A glutamate held between basic antibody side chains marks this site on the endoribonuclease YbeY from an Actinomycetes bacterium. The binder is an antibody Fv, numbered sequentially along each chain. Each effect reported here rests on a modelled interface, so structures and outcomes alike are computed, not measured.

Target: MTVELVNRSGALIPENEIVSLIDFGIGYMELNPECEISMSFVDVQEMEELHIKWMQEDGPTDVLSFPMDMPEKKGDVVTLGDIVISPAVAAKQALDAGHSTEHEMYILVTHGLLHILGYDHADKDEEKIMFALQEKIVEEWKNK

Starting Fv: VH: EVQLQESGTELVKPGASVKISCKASGYTLYNDQFHWVKQRPEQGLEWIGYIYLNDGDTKYNEKFKVKATLTADQSSSTAYMQLNSLTSEDSAVYFCKRVERGGRYRAYWGQGTTLTVSS VL: DIELTQSPSSLSASLGGKVTITCKASQDIKEYLGWYQHKPGKGPRLLIHYADHLQPGIPSRFRGSGSGRDYSFSISNLEGGDIATYYCLQLRGGRTFGGGTKLEIK

Predicted starting complex, target first:
Amino acid sequence: MTVELVNRSGALIPENEIVSLIDFGIGYMELNPECEISMSFVDVQEMEELHIKWMQEDGPTDVLSFPMDMPEKKGDVVTLGDIVISPAVAAKQALDAGHSTEHEMYILVTHGLLHILGYDHADKDEEKIMFALQEKIVEEWKNK
Amino acid sequence: EVQLQESGTELVKPGASVKISCKASGYTLYNDQFHWVKQRPEQGLEWIGYIYLNDGDTKYNEKFKVKATLTADQSSSTAYMQLNSLTSEDSAVYFCKRVERGGRYRAYWGQGTTLTVSS
Amino acid sequence: DIELTQSPSSLSASLGGKVTITCKASQDIKEYLGWYQHKPGKGPRLLIHYADHLQPGIPSRFRGSGSGRDYSFSISNLEGGDIATYYCLQLRGGRTFGGGTKLEIK
């Protein structure tokens, strides 16, 4: 198991599915299956504190990601980083998007994974690549 | 490429109201925060507040809660600040700042809007 | 409201020298403090977050320190490009800038 998951949010989250999705995403991106990721689900107050501490911004956000190591050669086992998600913000975003909170969390988990791996959306070309991968990973994971 | 475009310089009379805009170009992500900062030479920088583009949630510096009203239009990726009951104390440069949603931090500043309140 | 007292309000120093700016909070802000550089005609630039964490791309000659209510910011090996006004900003409760420090280099 490559995912350490801690839920401090007080919300019910689909833990087994999230672990499965991260494991699938690691394989999809051709990384060693023993690479490690830490996942934390936090309440709004803790998300605000992390947002301030690490980004110098207050107010809750949906996801924070903290890259650590990248494989230098194929097959390396590394700790990729940490992903922090607010289920409360995800629920609000899911309402606006017209889909389930669980689906929104799958999107955010995959989004965080791709950020840890160095993907970004700084311009329209990078955004198209990153969001195409995000959508494809979630869709293929659901259909496996 | 210009990431944020503020409305142009404003000259207004005391007692009036003004609405200045901050338009994001390119792609705007869900939940981006738009911040407003007042800059006067002798008063330094003051944070006015922020608004989330998507849902319109706001947070204000208490000093500005009556003076300023923040709004947003998601369809045009534009944040607005209305300043009410203008006095000479409101003469300043007003900056907007866009903070993209989570993941890695990314922030962009507008060019500043100069407001002159002339008696 | 949390107040920040920034000192001094202005500084004059020589190229290659070192300056130190202080920022004192009215209450414990738990290192939720950043340092900004502001040049006319541009938006403020974040140099340091969480009291002592250097932003990517900022030279190590910029340094922050402190805890609780008492914070310091220093610039070593001063360059002409460092002419600016510097601000601390706390985020422990609301957002409060310090009064600013104008730096001139002679």
């Amino acid at each position: 198991m490559t995912v350490e998951l801690v839920n401090r949010s007080g919300a019910l989250i689909p833990e087994n599915e999230i672990v499965s999705l991260i494991d699938f995403g690691i394989g999809y991106m051709e990384l060693n299956p023993e690479c490690e990721i830490s996942m934390s689900f936090v309440d709004v107050q803790e998300m605000e504190e992390l947002h301030i501490k690490w980004m110098q911004e207050d107010g809750p956000t949906d996801v924070l990601s903290f890259p650590m190591d990248m494989p230098e050669k194929k097959g390396d086992v590394v700790t990729l980083g940490d992903i922090v998600i607010s289920p409360a913000v995800a629920a609000k975003q899911a309402l606006d998007a017209g889909h389930s909170t669980e689906h929104e969390m799958y999107i955010l988990v995959t989004h965080g994974l791709l950020h840890i791996l160095g993907y970004d959306h700084a311009d329209k070309d990078e955004e198209k690549i990153m969001f195409a991968l995000q959508e494809k990973i979630v869709e293929e994971w659901k259909n496996k | 490429e210009v990431q944020l475009q503020e409305s142009g310089t404003e000259l207004v009379k005391p007692g009036a109201s003004v609405k200045i805009s901050c338009k994001a170009s390119g792609y705007t992500l869900y939940n981006d925060q738009f911040h407003w900062v007042k800059q006067r030479p002798e008063q330094g920088l003051e944070w006015i507040g922020y608004i989330y583009l998507n849902d319109g949630d706001t947070k204000y510096n208490e000093k500005f809660k009556v003076k300023a009203t923040l709004t947003a239009d998601q369809s045009s990726s534009t944040a607005y600040m209305q300043l009410n009951s203008l006095t000479s104390e409101d003469s300043a440069v007003y900056f907007c700042k866009r903070v993209e949603r989570g993941g890695r931090y990314r922030a962009y500043w507008g060019q500043g809007t100069t407001l002159t309140v002339s008696s | 409201d949390i107040e920040l007292t920034q000192s001094p309000s202005s500084l004059s120093a020589s190229l290659g020298g070192k300056v130190t700016i202080t920022c004192k909070a009215s209450q414990d802000i738990k290192e939720y403090l950043g340092w900004y550089q502001h040049k006319p005609g541009k938006g403020p630039r974040l140099l340091i977050h969480y009291a002592d964490h250097l932003q990517p791309g900022i030279p190590s000659r910029f340094r922050g320190s402190g805890s609780g209510r008492d914070y310091s910011f220093s610039i070593s090996n001063l360059e002409g490009g460092d002419i600016a006004t510097y601000y601390c900003l706390q985020l422990r409760g609301g957002r409060t800038f310090g009064g600013g420090t104008k730096l001139e280099i002679k």

Every step is compared with the template, the best design so far.

Step 1 swaps Y to H at heavy-chain position 27 (CDR-H1) and H to Q at light-chain position 49 (framework), and is predicted to weaken binding greatly. In the template, Y27 rests against target E127 and F131, and H49 against target W54 and Q56. The variant cannot be placed reliably. Lost aromatic packing at either site could be responsible.

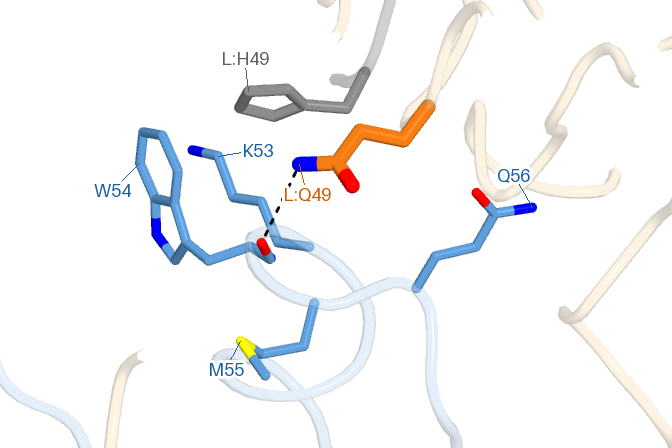
Light-chain H to Q at position 49 near target W54 and Q56, with the old side chain gray, the new one orange and target residues blue. In every panel, a dashed line is a polar contact in that particular model; some don't hold up in repeat predictions, and the text doesn't count them.

Step 2, G to P at heavy-chain position 103 (CDR-H3), is expected to reduce affinity sharply. G103 hydrogen-bonds backbone to backbone with V63 in a target strand, whereas the variant has no dependable binding mode. Proline lacks an amide hydrogen and restricts the backbone, which probably prevents this pairing.

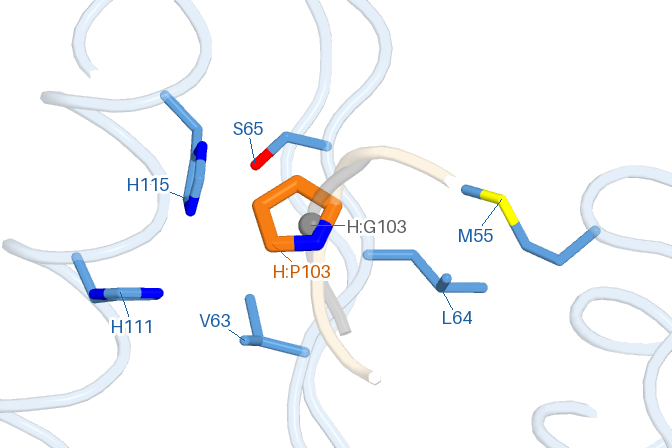
Heavy-chain G to P at position 103 beside target V63, L64 and S65.

Step 3 swaps L to K at light-chain position 89 (CDR-L3) and is expected to hurt badly. L89 only grazes target Q56, so lost contact hardly explains why the modelled complex becomes uncertain. This position usually faces the heavy chain, where a buried charge could disturb the Fv.

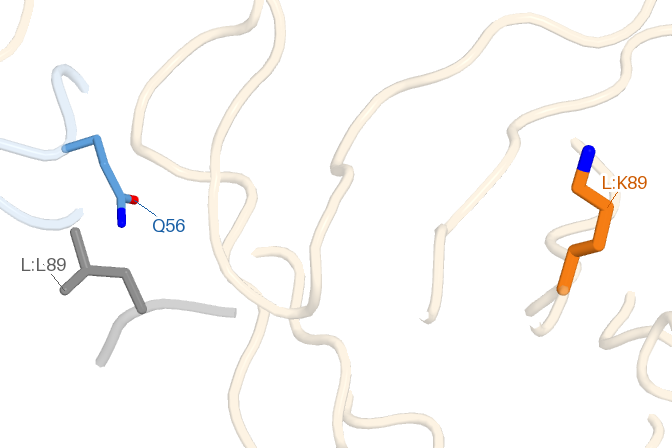
Light-chain L to K at position 89 near target Q56, with the variant overlaid on the template's pose.

Step 4 combines N to T at heavy-chain position 31 (CDR-H1) with Y to D at heavy-chain position 105 (CDR-H3), and is expected to enhance affinity. T31 keeps the packing against target Q93 and adds a hydrogen bond to it. Y105 lay against target M55, while D105 hydrogen-bonds to target H51 and T61. Short polar groups seem to suit these polar partners, though neither swap is isolated. Both enter the template.

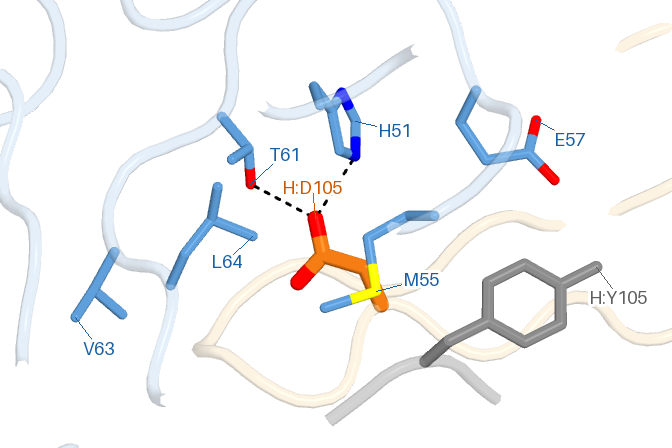
Heavy-chain Y to D at position 105 among target H51, M55 and T61.

Step 5 makes three heavy-chain swaps: Y to T at position 30 (CDR-H1), and E to Q at position 100 and R to G at position 104 (both CDR-H3). Binding is predicted to weaken greatly, and no reliable complex emerges. In the template, Y30 lies against target Q93, A97 and E104, E100 skims target H121, and R104 hydrogen-bonds to target H115 and Y119. Losing the arginine's bonds is one plausible cause.

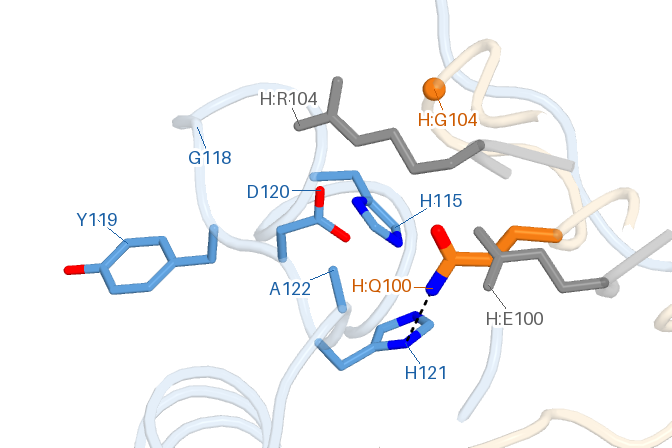
Heavy-chain R to G at position 104 and E to Q at position 100 near target H115, Y119 and H121.

Step 6, Y to K at heavy-chain position 30 alone, is predicted to strengthen binding and becomes the template. K30 gives up the tyrosine's packing and finds no stable partner. Heavy-chain Q74 gains a hydrogen bond to target D96, while heavy-chain T31 and N54 lose theirs to target Q93 and D96. These contacts do not explain the gain, although a positive charge may suit the nearby target acids.

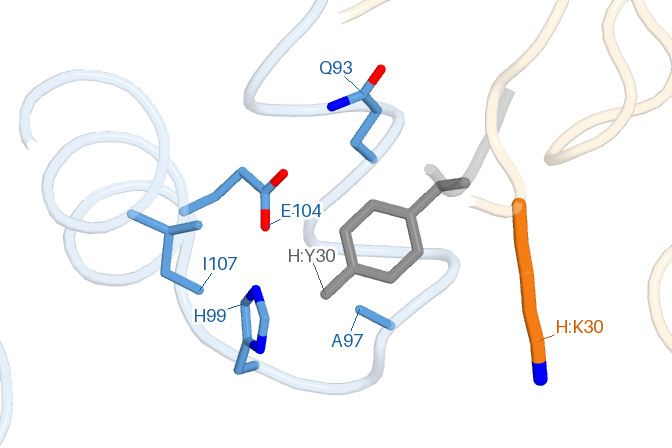
Heavy-chain Y to K at position 30 near target Q93, A97 and E104.

Step 7 swaps N to L at heavy-chain position 54 (CDR-H2), R to S at heavy-chain position 101 (CDR-H3) and R to G at heavy-chain position 104, and is expected to reduce affinity. L54 settles against target K92, Q93 and D96, which N54 only brushed. However, S101 loses the arginine's hydrogen bonds to target P60 and Q93, and G104 loses the bond to the target H115 backbone. The CDR-H3 losses may outweigh the added packing.

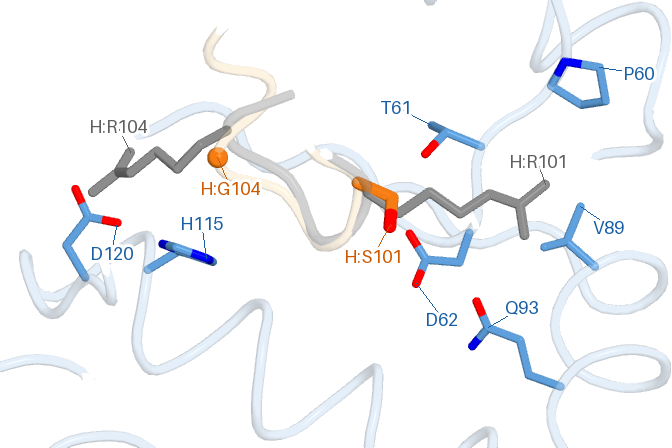
Heavy-chain R to S at position 101 and R to G at position 104 near target P60, D62 and H115.

Step 8 joins R to S at heavy-chain position 101 with G to N at position 93 and R to N at position 95 of the light chain (CDR-L3). The set is expected to help and is carried forward. S101 again makes little contact, and light-chain position 93 has no lasting partner before or after. N95 replaces salt bridges to target E57 and D58 with a hydrogen bond to D58. The gain may be indirect, since heavy-chain K30 now forms a salt bridge with target E104 and heavy-chain T31 regains its bond to target Q93.

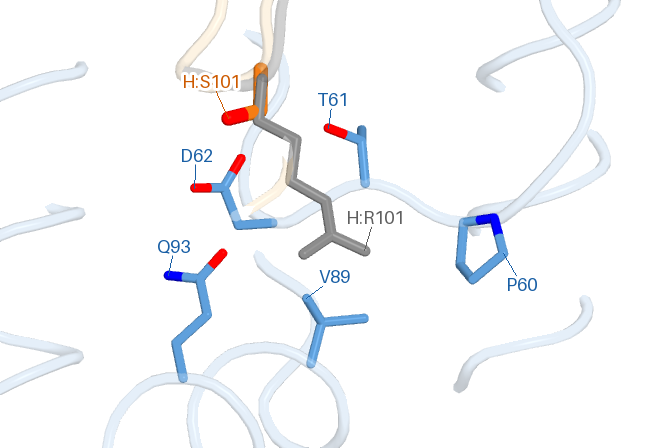
Heavy-chain R to S at position 101 near target T61, D62 and Q93.

Step 9 swaps T to D at heavy-chain position 31 and N back to R at light-chain position 95. Affinity is expected to fall steeply. R95 recovers its salt bridges, but D31 loses the hydrogen bond to target Q93 and brings a negative charge near target D62. Because earlier templates accommodate R95, the aspartate is the likelier cause.

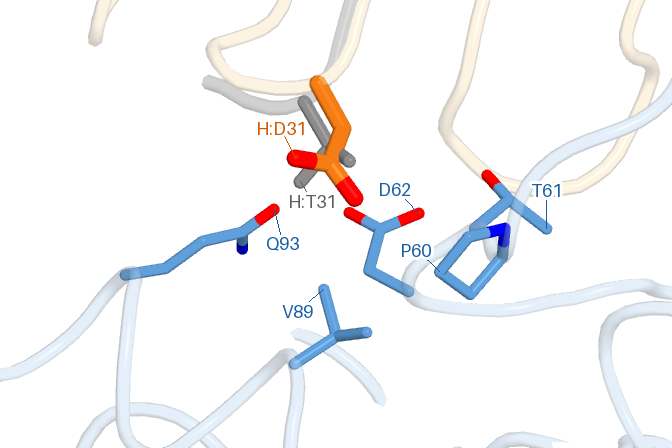
Heavy-chain T to D at position 31 near target D62, V89 and Q93.

Step 10, D to Q at heavy-chain position 105, is predicted to leave binding about the same, and the template keeps D105. Glutamine retains packing on target H51 and M55 but trades the hydrogen bond to H51 for bonds to target T61 and the V63 backbone. A negative charge therefore seems unnecessary here.

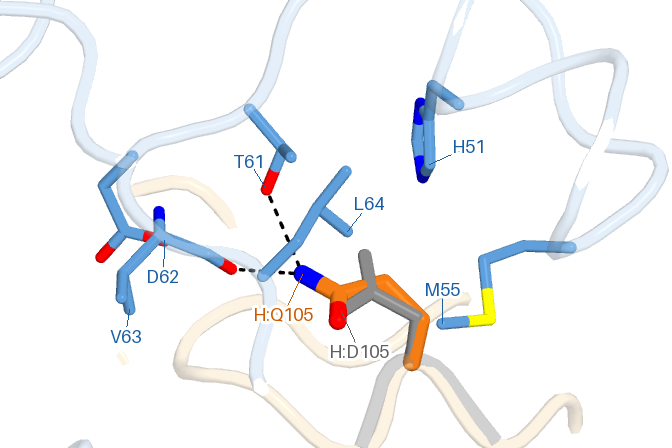
Heavy-chain D to Q at position 105 among target H51, T61 and V63.

Step 11 swaps V to H at heavy-chain position 99 (CDR-H3) and G to L at light-chain position 34 (CDR-L1), and is expected to hurt severely. V99 sits against target E57, and G34 lies at the fringe of target Q56. The variant's placement is uncertain, but both larger side chains may crowd the space that receives this target loop.

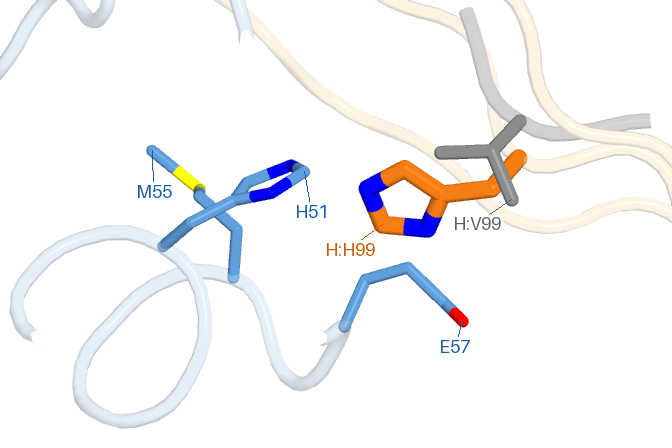
Heavy-chain V to H at position 99 beside target E57.

Step 12 swaps Y to N at position 50 and N to L at position 54 of the heavy chain (CDR-H2). The pair is expected to enhance affinity and joins the template. N50 gives up the tyrosine's contact with target D58 and G59, and heavy-chain K30 loses its salt bridge. L54 again lies along target K92, Q93 and D96, whose side-chain carbons offer a nonpolar surface. That packing may supply the gain, which would point to R104's removal as the problem in step 7.

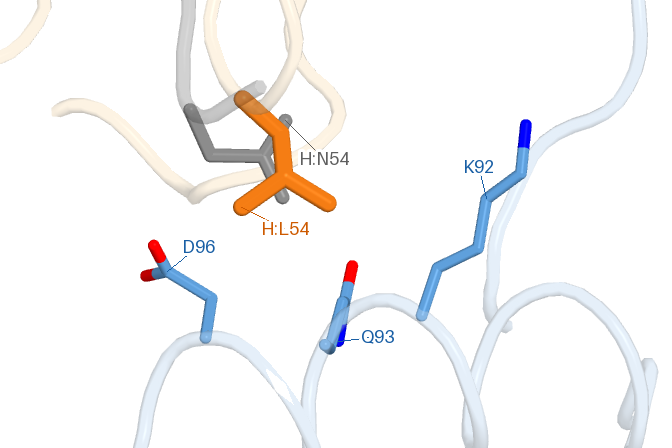
Heavy-chain N to L at position 54 against target K92, Q93 and D96.

Step 13 swaps S to N at heavy-chain position 101 and L to N at light-chain position 33 (CDR-L1), and is predicted to weaken binding substantially. N101 gains a hydrogen bond to target T61, while position 33 still only skirts target Q56. Elsewhere, heavy-chain T31 loses its bond to target Q93 and heavy-chain R104 its salt bridge to target D120. L33 normally points into its domain's core, so a polar replacement may unsettle the loop.

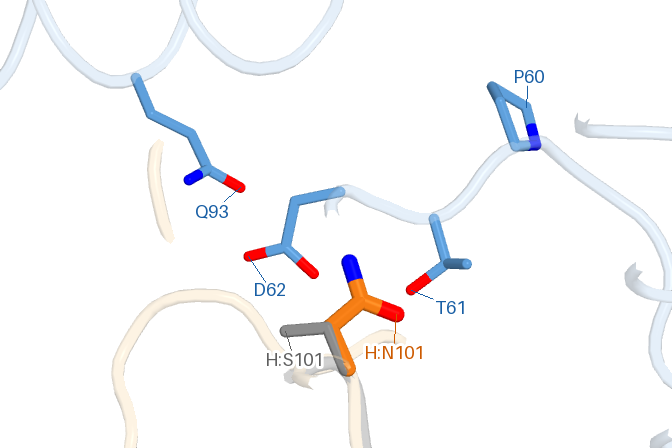
Heavy-chain S to N at position 101 near target T61 and D62.

Step 14 swaps T to S at heavy-chain position 31 and Y to R at heavy-chain position 52 (CDR-H2), and is expected to reduce affinity greatly. S31 keeps the bond to target Q93 but loses packing on target V89. Y52 rested on target P60 and hydrogen-bonded to its backbone, whereas R52 does neither and approaches target K92. Charge repulsion and lost packing probably both contribute.

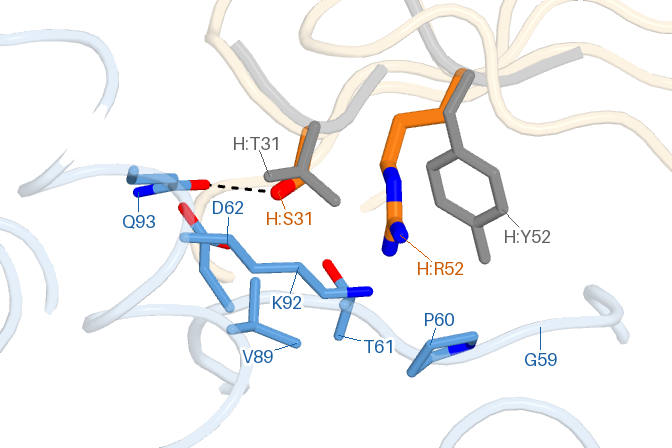
Heavy-chain T to S at position 31 and Y to R at position 52 near target P60, V89 and K92.

The best design is the template from step 12, with a confidently modelled interface and far stronger predicted binding than the start. It carries heavy-chain K30, T31, N50, L54, S101 and D105, and light-chain N93 and N95.

Final Fv: VH: EVQLQESGTELVKPGASVKISCKASGYTLKTDQFHWVKQRPEQGLEWIGNIYLLDGDTKYNEKFKVKATLTADQSSSTAYMQLNSLTSEDSAVYFCKRVESGGRDRAYWGQGTTLTVSS VL: DIELTQSPSSLSASLGGKVTITCKASQDIKEYLGWYQHKPGKGPRLLIHYADHLQPGIPSRFRGSGSGRDYSFSISNLEGGDIATYYCLQLRNGNTFGGGTKLEIK

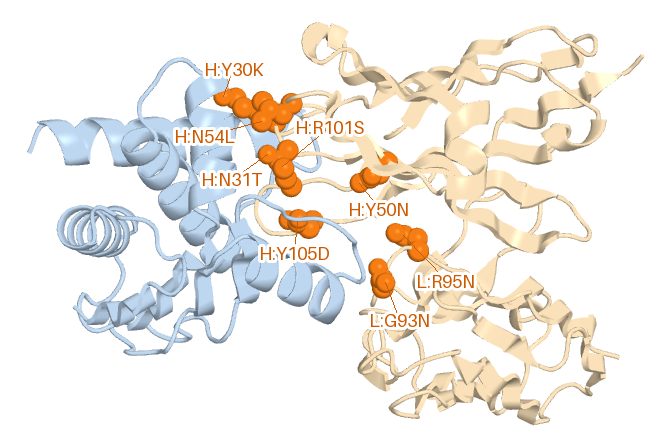
The final complex, with the target pale blue, the binder pale orange and side chains that differ from the start as orange spheres.

The predictions favor a CDR-H3 with glycine at position 103 to pair with the target strand, arginine at 104 for target H115 and D120, and a hydrogen-bonding D or Q at 105 near target H51 and T61. Target E57 and D58 keep salt bridges to heavy-chain K97 and K59, though light-chain position 95 can be neutral. Along the target helix from V89 to D96, the favored heavy-chain residues are K30, T31 and L54. Aromatic packing persists from heavy-chain Y27 and Y52 and light-chain H49.

The clearest swaps to avoid are proline at heavy-chain position 103 and lysine at light-chain position 89. Combined swaps also argue, less firmly, against an acid near target D62, a base near target K92, added bulk around target Q56 and E57, and a polar residue at light-chain position 33.